# A nanobody against a bacterial UPF0033 domain-containing protein

A glutamate projects from a strand of this bacterial UPF0033 domain-containing protein, with other acidic side chains and a hydrophobic patch nearby. The nanobody examined here meets this surface with its CDR2 and CDR3 loops.

Target sequence: MKMSKQEIKKLDLRGEICPYPMLKTNEELDSNKDLNILEVMTDHSPALSTIPPQALKRGFEVEINEINNSEWKITLTKEIEGEKK

Starting nanobody: QVQLQESGGGLVQAGGSLRLSCAASGRTDDIKSMGWFRQAPGKEREFVAAILLKYGVTKYVDSVKGRFTISRDNSKNTVYLEMNSLKPEDTAVYYCGAGNTNLIRPRGPYDVDYWGQGTQVTVSS

Folding the sequences together gives this model.
């Protein structure tokens, strides 16, 4: 039987510019210890360089998807202990 | 459809340096990530380093942080692994891997869709 308990949050940071996409993302990752998936929307391309290192350091896997030419979704998924290999 | 060719392996003394290269050819437009894995005799293949080609995000296994650097040259569809301060425990066959997603994991392997044939790195004490 699959466990379906997951916390998923969406954080729309379009319109934010450096340093706020990174700072607001870090705040969410740090303040919500039950968070399993954080989906971050941004239209500020430098966030694609600043958010991932901080998320990886916190144990989140990072996937980047281009929604359109100037908008991206950064999906941060907490790495589950059974996926170590 | 995609071919990965590693080069740059060899024999080196402890404390030495090597630079591995992995060139991708074929239908490379689908490749979003590339990286390096290694396998010592009698052990499972383990993740070493990865990079997202478009975005430049990198990840390393803890045992190589500060010693190894992954980089890319997108104009040549090539990634490099610069290995410094080599230790005997770095001895392994090093494999290049490539994936179709912009995904990097903090501890586990990323999704690898294509593998190279491997290049031997031997670090003597």

All structures and binding outcomes here are computed, not measured. Residues are numbered sequentially along each chain, not by an antibody scheme.

In the starting design, which is the first lead, binder Asn102 and Ile104 pair their backbones with target Ile64 and Val62. This sets CDR3 beside the projecting glutamate, Glu61. From CDR2, Tyr55 and Val57 cover hydrophobic surface, while Lys54 pairs with target Glu66.

## Pro109 to Ile

Binder Pro109, in CDR3, only grazes target Lys85. Its mutation to Ile seems to leave predicted affinity intact. The branched side chain rests against Lys85, but contact with a flexible loop lysine is probably worth little. Pro109 stays.

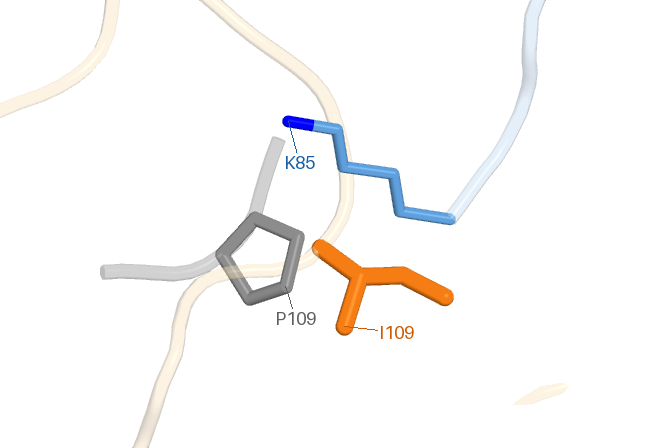
Pro109 to Ile beside target Lys85, with the old side chain gray, the new one orange and the target blue. In every panel, a dashed line is a polar contact in that particular model; the discussion ignores those that don't recur across predictions.

## Gly108 to Asn

Binder Gly108 hydrogen-bonds through its backbone to Glu79 in a target loop. With Asn in its place, modelled binding is essentially unaffected. The backbone bond persists and the amide adds no contact, which may explain the tie. The current lead stands.

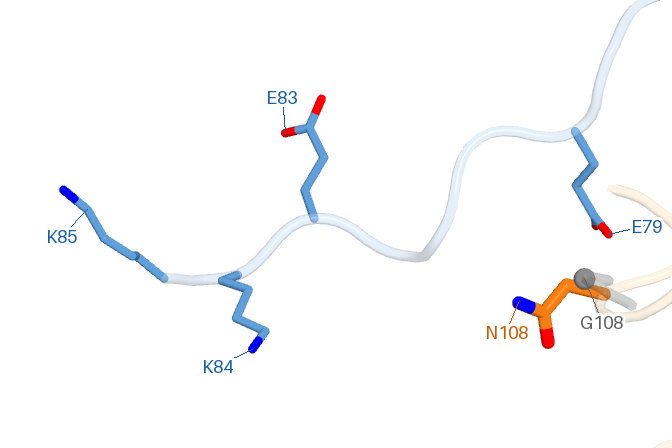
Gly108 to Asn, with target Glu79, Glu83, Lys84 and Lys85.

## Lys54 to Gly, Thr58 to Ser, Leu103 to Ile and Gly108 to Pro

Binder Lys54 forms a salt bridge with target Glu66, Thr58 brushes target Leu56, Leu103 lies against target Glu61 and Glu63, and Gly108 bonds to target Glu79. For this combined mutant, predicted affinity falls relative to the current lead, and it is set aside.

No reliable pose emerges. Glycine cannot keep the salt bridge and proline has no backbone NH to donate, but no single mutation can be blamed.

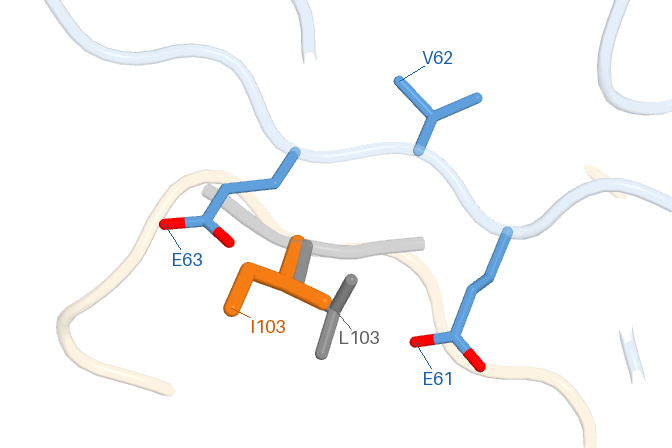
Leu103 to Ile, with target Glu61, Val62 and Glu63.

## Gly108 to Arg

Binder Gly108 offers target Glu79 only its backbone. Introducing Arg greatly increases predicted affinity, and this mutant becomes the current lead.

Arg108 keeps the backbone bond and also lies against Glu79, while binder Leu103 loses touch with target Glu61. The added packing and a positive charge near an acidic surface are plausible reasons, although no salt bridge from Arg108 appears in this model.

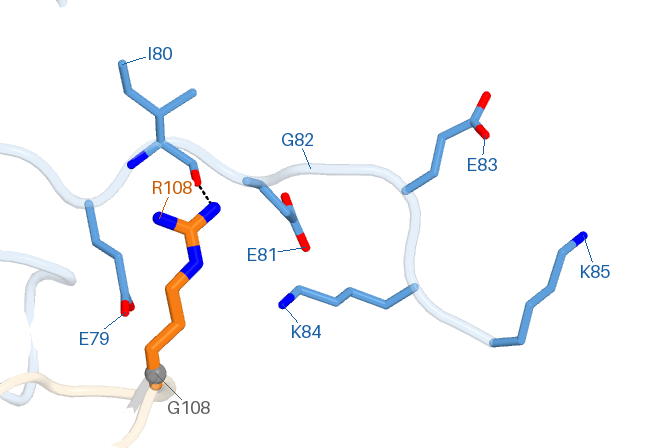
Gly108 to Arg beside the target segment from Glu79 to Lys85.

## Arg105 to Val

Binder Arg105, in CDR3, lies along target Glu61 and forms a salt bridge with it. Introduced here, Val is a large setback for predicted binding and is not kept. The mutant cannot be placed with confidence. Presumably a short hydrocarbon leaves Glu61 without a charged partner.

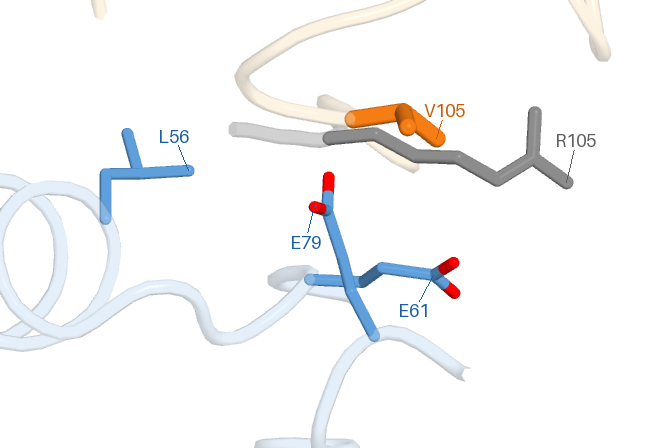
Arg105 to Val, with target Leu56, Glu61 and Glu79.

## Arg105 to Ser

Serine puts a small polar group where binder Arg105 pairs with target Glu61. The mutation seems to diminish predicted affinity sharply, so Arg105 stays.

Ser105 hydrogen-bonds to Glu61 and binder Leu103 regains contact with that residue, but binder Arg108 no longer rests against target Glu79. A neutral hydrogen bond alone apparently cannot replace the ion pair.

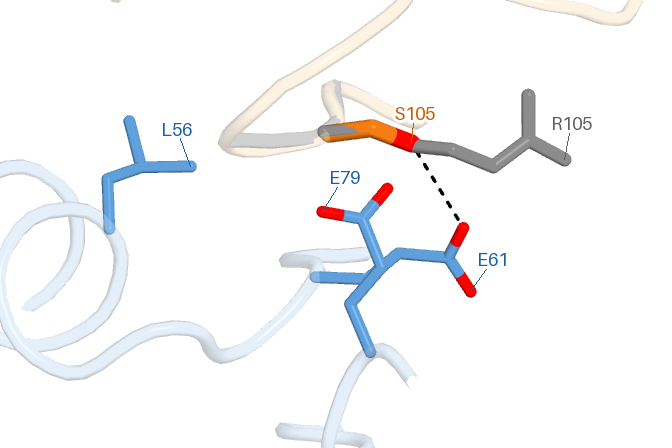
Arg105 to Ser, with target Leu56, Glu61 and Glu79.

## Pro106 to Ser

Binder Pro106 nestles among target Leu56, Gly59, Phe60, Glu61 and Glu79. With Ser there, computed binding is far worse, and proline is retained. No dependable pose results. The ring probably both fills this niche and restrains CDR3, and a small, flexible serine would do neither well.

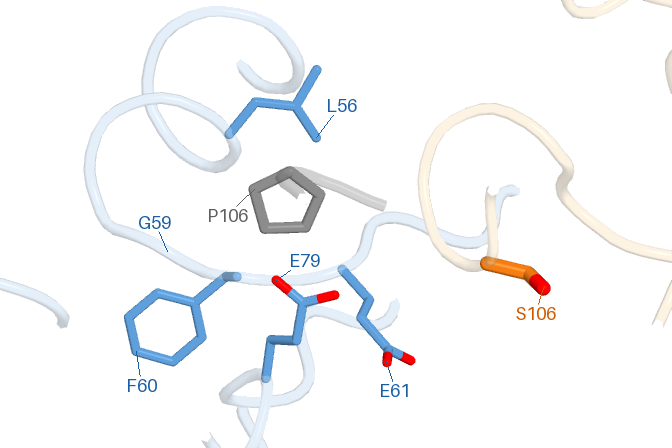
Pro106 to Ser laid onto the earlier design's pose, among target Leu56, Gly59, Phe60, Glu61 and Glu79.

## Leu103 to Arg

In the current lead, binder Leu103 touches target Glu63. For the Arg mutant, predicted affinity falls steeply, and the lead is unchanged.

Yet Arg103 lies against target Glu61 and Glu63 and forms salt bridges with both, so the contacts do not explain the loss. One possibility is that it crowds or repels binder Arg105, which also reaches for Glu61.

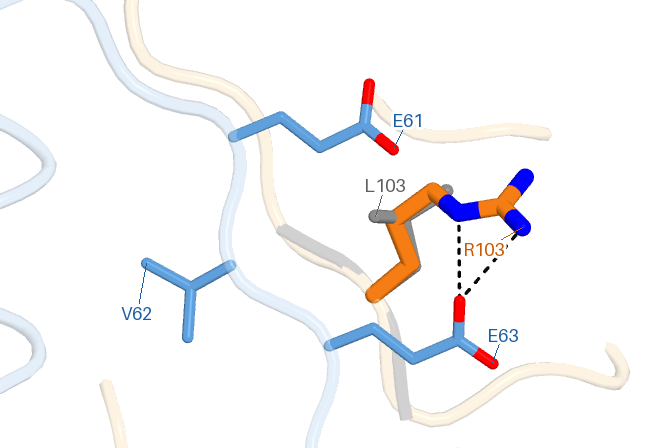
Leu103 to Arg, with target Glu61, Val62 and Glu63.

## Arg105 to Asn

Asparagine offers a short, neutral amide in place of binder Arg105 and its salt bridge to target Glu61. Introducing it greatly decreases predicted affinity, and the mutant is dropped. Its pose is uncertain. As with Val and Ser, the likely cost is that Glu61 loses its countercharge and nothing else supplies one.

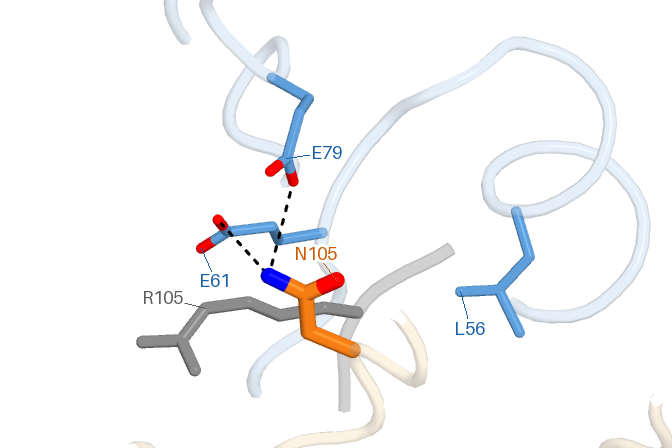
Arg105 to Asn, with target Leu56, Glu61 and Glu79.

## Leu103 to Arg, Arg105 to Asn, Pro109 to Gly and Asp113 to Ala

Binder Leu103 touches target Glu63 and Arg105 pairs with target Glu61, while Pro109 and Asp113, further along CDR3, make no lasting contact. Introduced together, these mutations are an improvement for predicted binding, and all pass into the current lead.

Arg103 forms salt bridges with Glu61 and Glu63. Asn105 rests against Glu61 and hydrogen-bonds to it and to target Glu79. Binder Arg107 and Arg108 lose their backbone bonds to Glu79, and Arg108 also loses its packing there.

Two mutations that are each damaging alone thus appear in a better design. Plausibly Arg103 takes over the charge pairing while Asn105 makes room for it. Gly109 may also loosen the loop, and Ala113 removes a negative charge, but their contributions are not isolated.

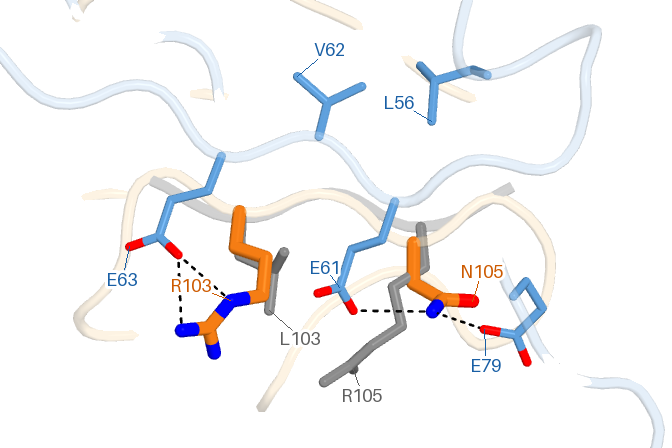
Leu103 to Arg and Arg105 to Asn, with target Leu56, Glu61, Val62, Glu63 and Glu79.

## Asp111 to Lys

Binder Asp111, in CDR3, has no stable contact with the target. Reversing its charge with Lys seems to leave predicted affinity intact, and Asp111 stays. Lys111 finds no partner either, which suggests that extra positive charge is not sufficient in itself.

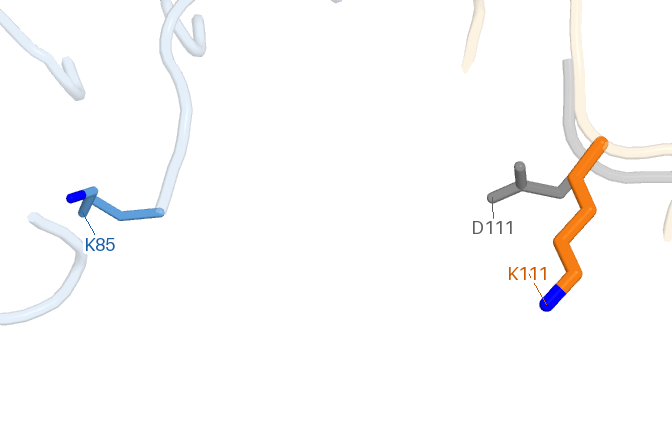
Asp111 to Lys, with target Lys85.

## Tyr55 to Lys

Binder Tyr55, in CDR2, lies against target Leu48 and Ile64. With Lys in its place, modelled binding is far worse, so tyrosine is kept. The complex has no trustworthy pose. A flexible, charged chain is probably a poor substitute for an aromatic ring on this hydrophobic patch.

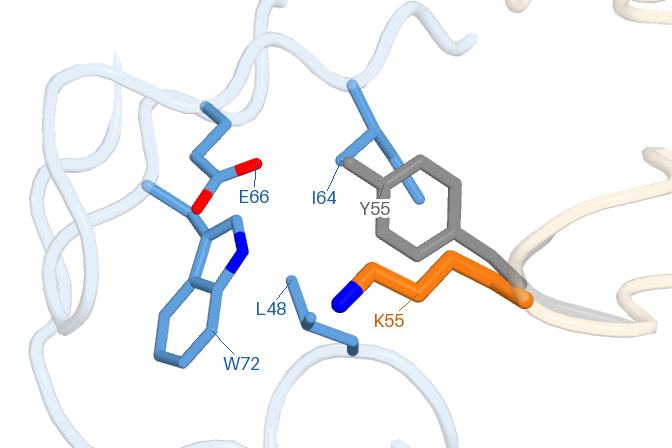
Tyr55 to Lys laid onto the earlier design's pose, with target Leu48, Ile64, Glu66 and Trp72.

## Tyr55 to Gln, Thr58 to Ser, Asn105 to Phe and Arg107 to Pro

Binder Tyr55 covers target Leu48 and Ile64, Thr58 skims target Leu56, Asn105 bonds to target Glu61 and Glu79, and Arg107 leans on Glu79. For this mutant, predicted affinity falls far below that of the current lead, which stands.

No pose can be assigned reliably. Losing the ring at 55 or the hydrogen bonds at 105 could hurt, as could a proline at 107, but these effects cannot be separated.

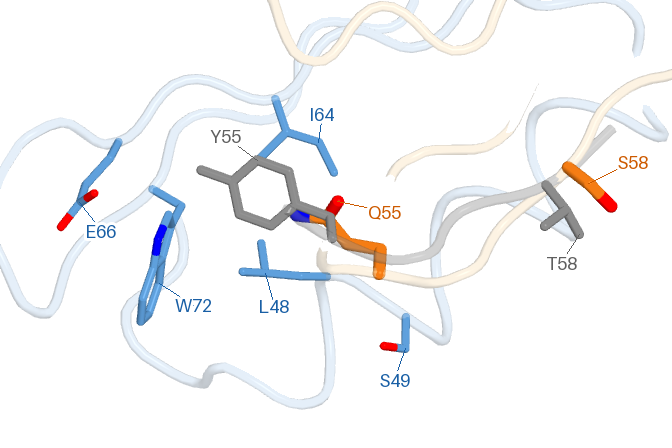
Tyr55 to Gln and Thr58 to Ser, with target Leu48, Ser49, Ile64, Glu66 and Trp72.

## Arg103 to His

Binder Arg103 forms salt bridges with target Glu61 and Glu63. Introducing His greatly decreases predicted affinity, and arginine remains. His103 still touches both glutamates and hydrogen-bonds to Glu61, but the salt bridges vanish. Being shorter and mostly neutral, it probably cannot balance the acidic pair.

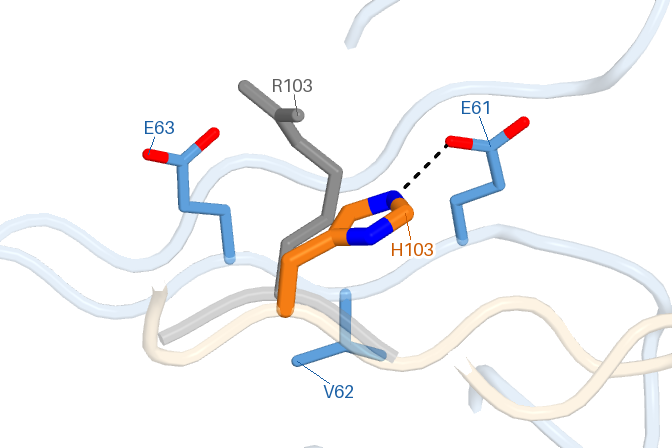
Arg103 to His, with target Glu61, Val62 and Glu63.

## Arg103 to Tyr

Tyrosine places an uncharged ring where binder Arg103 spans target Glu61 and Glu63. In this binder, it is a large setback for predicted binding and is not adopted. Tyr103 contacts and hydrogen-bonds to Glu61 but loses Glu63. Bulk and a hydrogen bond again seem unable to stand in for charge.

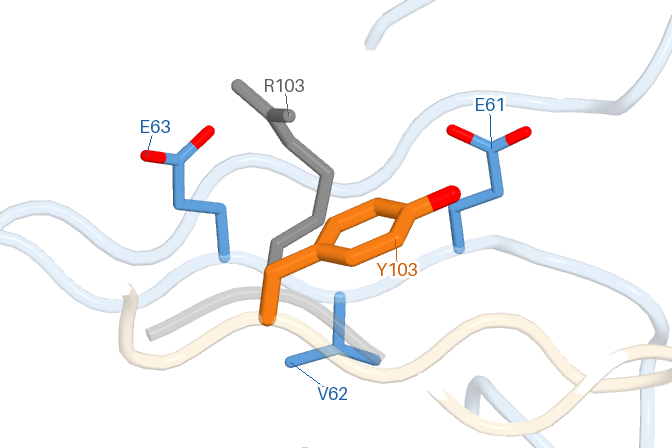
Arg103 to Tyr, with target Glu61, Val62 and Glu63.

## Tyr110 to Ile

Binder Tyr110, in CDR3, makes no persistent contact with the target. Its mutation to Ile seems to enhance predicted affinity, and this mutant becomes the current lead. Ile110 makes no such contact either, so the contacts do not explain the gain. An indirect effect on loop shape is possible.

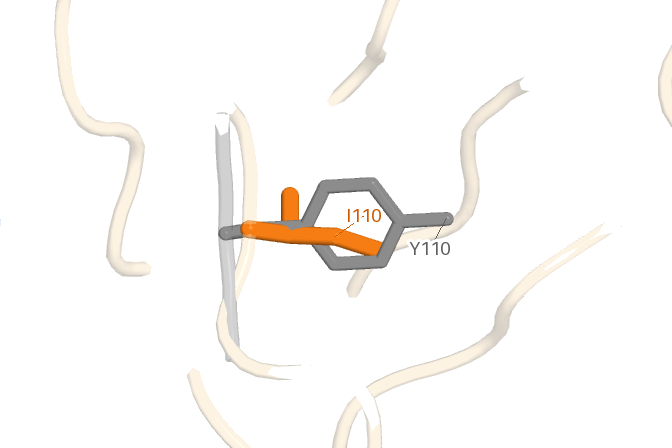
Tyr110 to Ile, with no target residue close enough to be drawn.

## The resulting design

The best design overall carries Leu103 to Arg, Arg105 to Asn, Gly108 to Arg, Pro109 to Gly, Tyr110 to Ile and Asp113 to Ala. It is predicted to bind far better than the starting nanobody, through a confidently modelled interface.

Final sequence: QVQLQESGGGLVQAGGSLRLSCAASGRTDDIKSMGWFRQAPGKEREFVAAILLKYGVTKYVDSVKGRFTISRDNSKNTVYLEMNSLKPEDTAVYYCGAGNTNRINPRRGIDVAYWGQGTQVTVSS

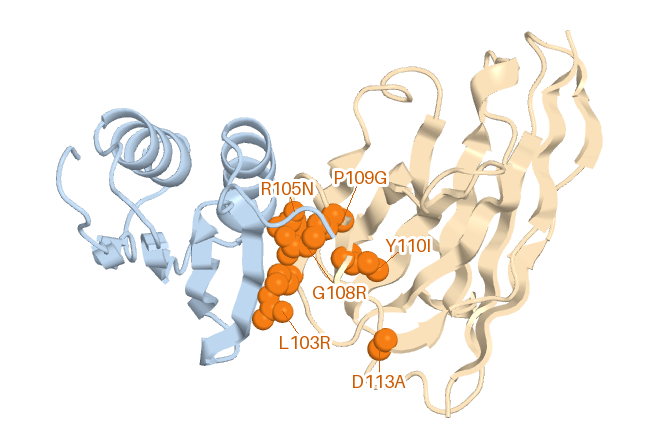
The whole final complex, with the target pale blue, the binder pale orange and side chains that differ from the start as orange spheres.

## What this target wants from a binder

The predictions favor a CDR3 that pairs its backbone with the target strand through Asn102 and Ile104 and presents well-placed positive charge. In the best design, binder Arg103 spans target Glu61 and Glu63, with the smaller, polar Asn105 alongside. Binder Arg107 forms a salt bridge with target Glu79, and Arg108 with both Glu61 and Glu79.

They also favor covering the hydrophobic surface, with an aromatic Tyr55 against target Leu48 and Ile64, and a rigid Pro106 beside target Leu56 and Phe60. Binder Val57 on target Pro52, binder Lys59 and Ile104 on target Leu56, and the salt bridge from binder Lys54 to target Glu66 complete the interface, though none is tested alone.

The models disfavor replacing the rings at 55 and 106 with flexible polar chains, leaving target Glu61 without a positive partner, and placing arginines at both 103 and 105. Those two binder positions are best chosen together, since single mutations can mislead about their combination.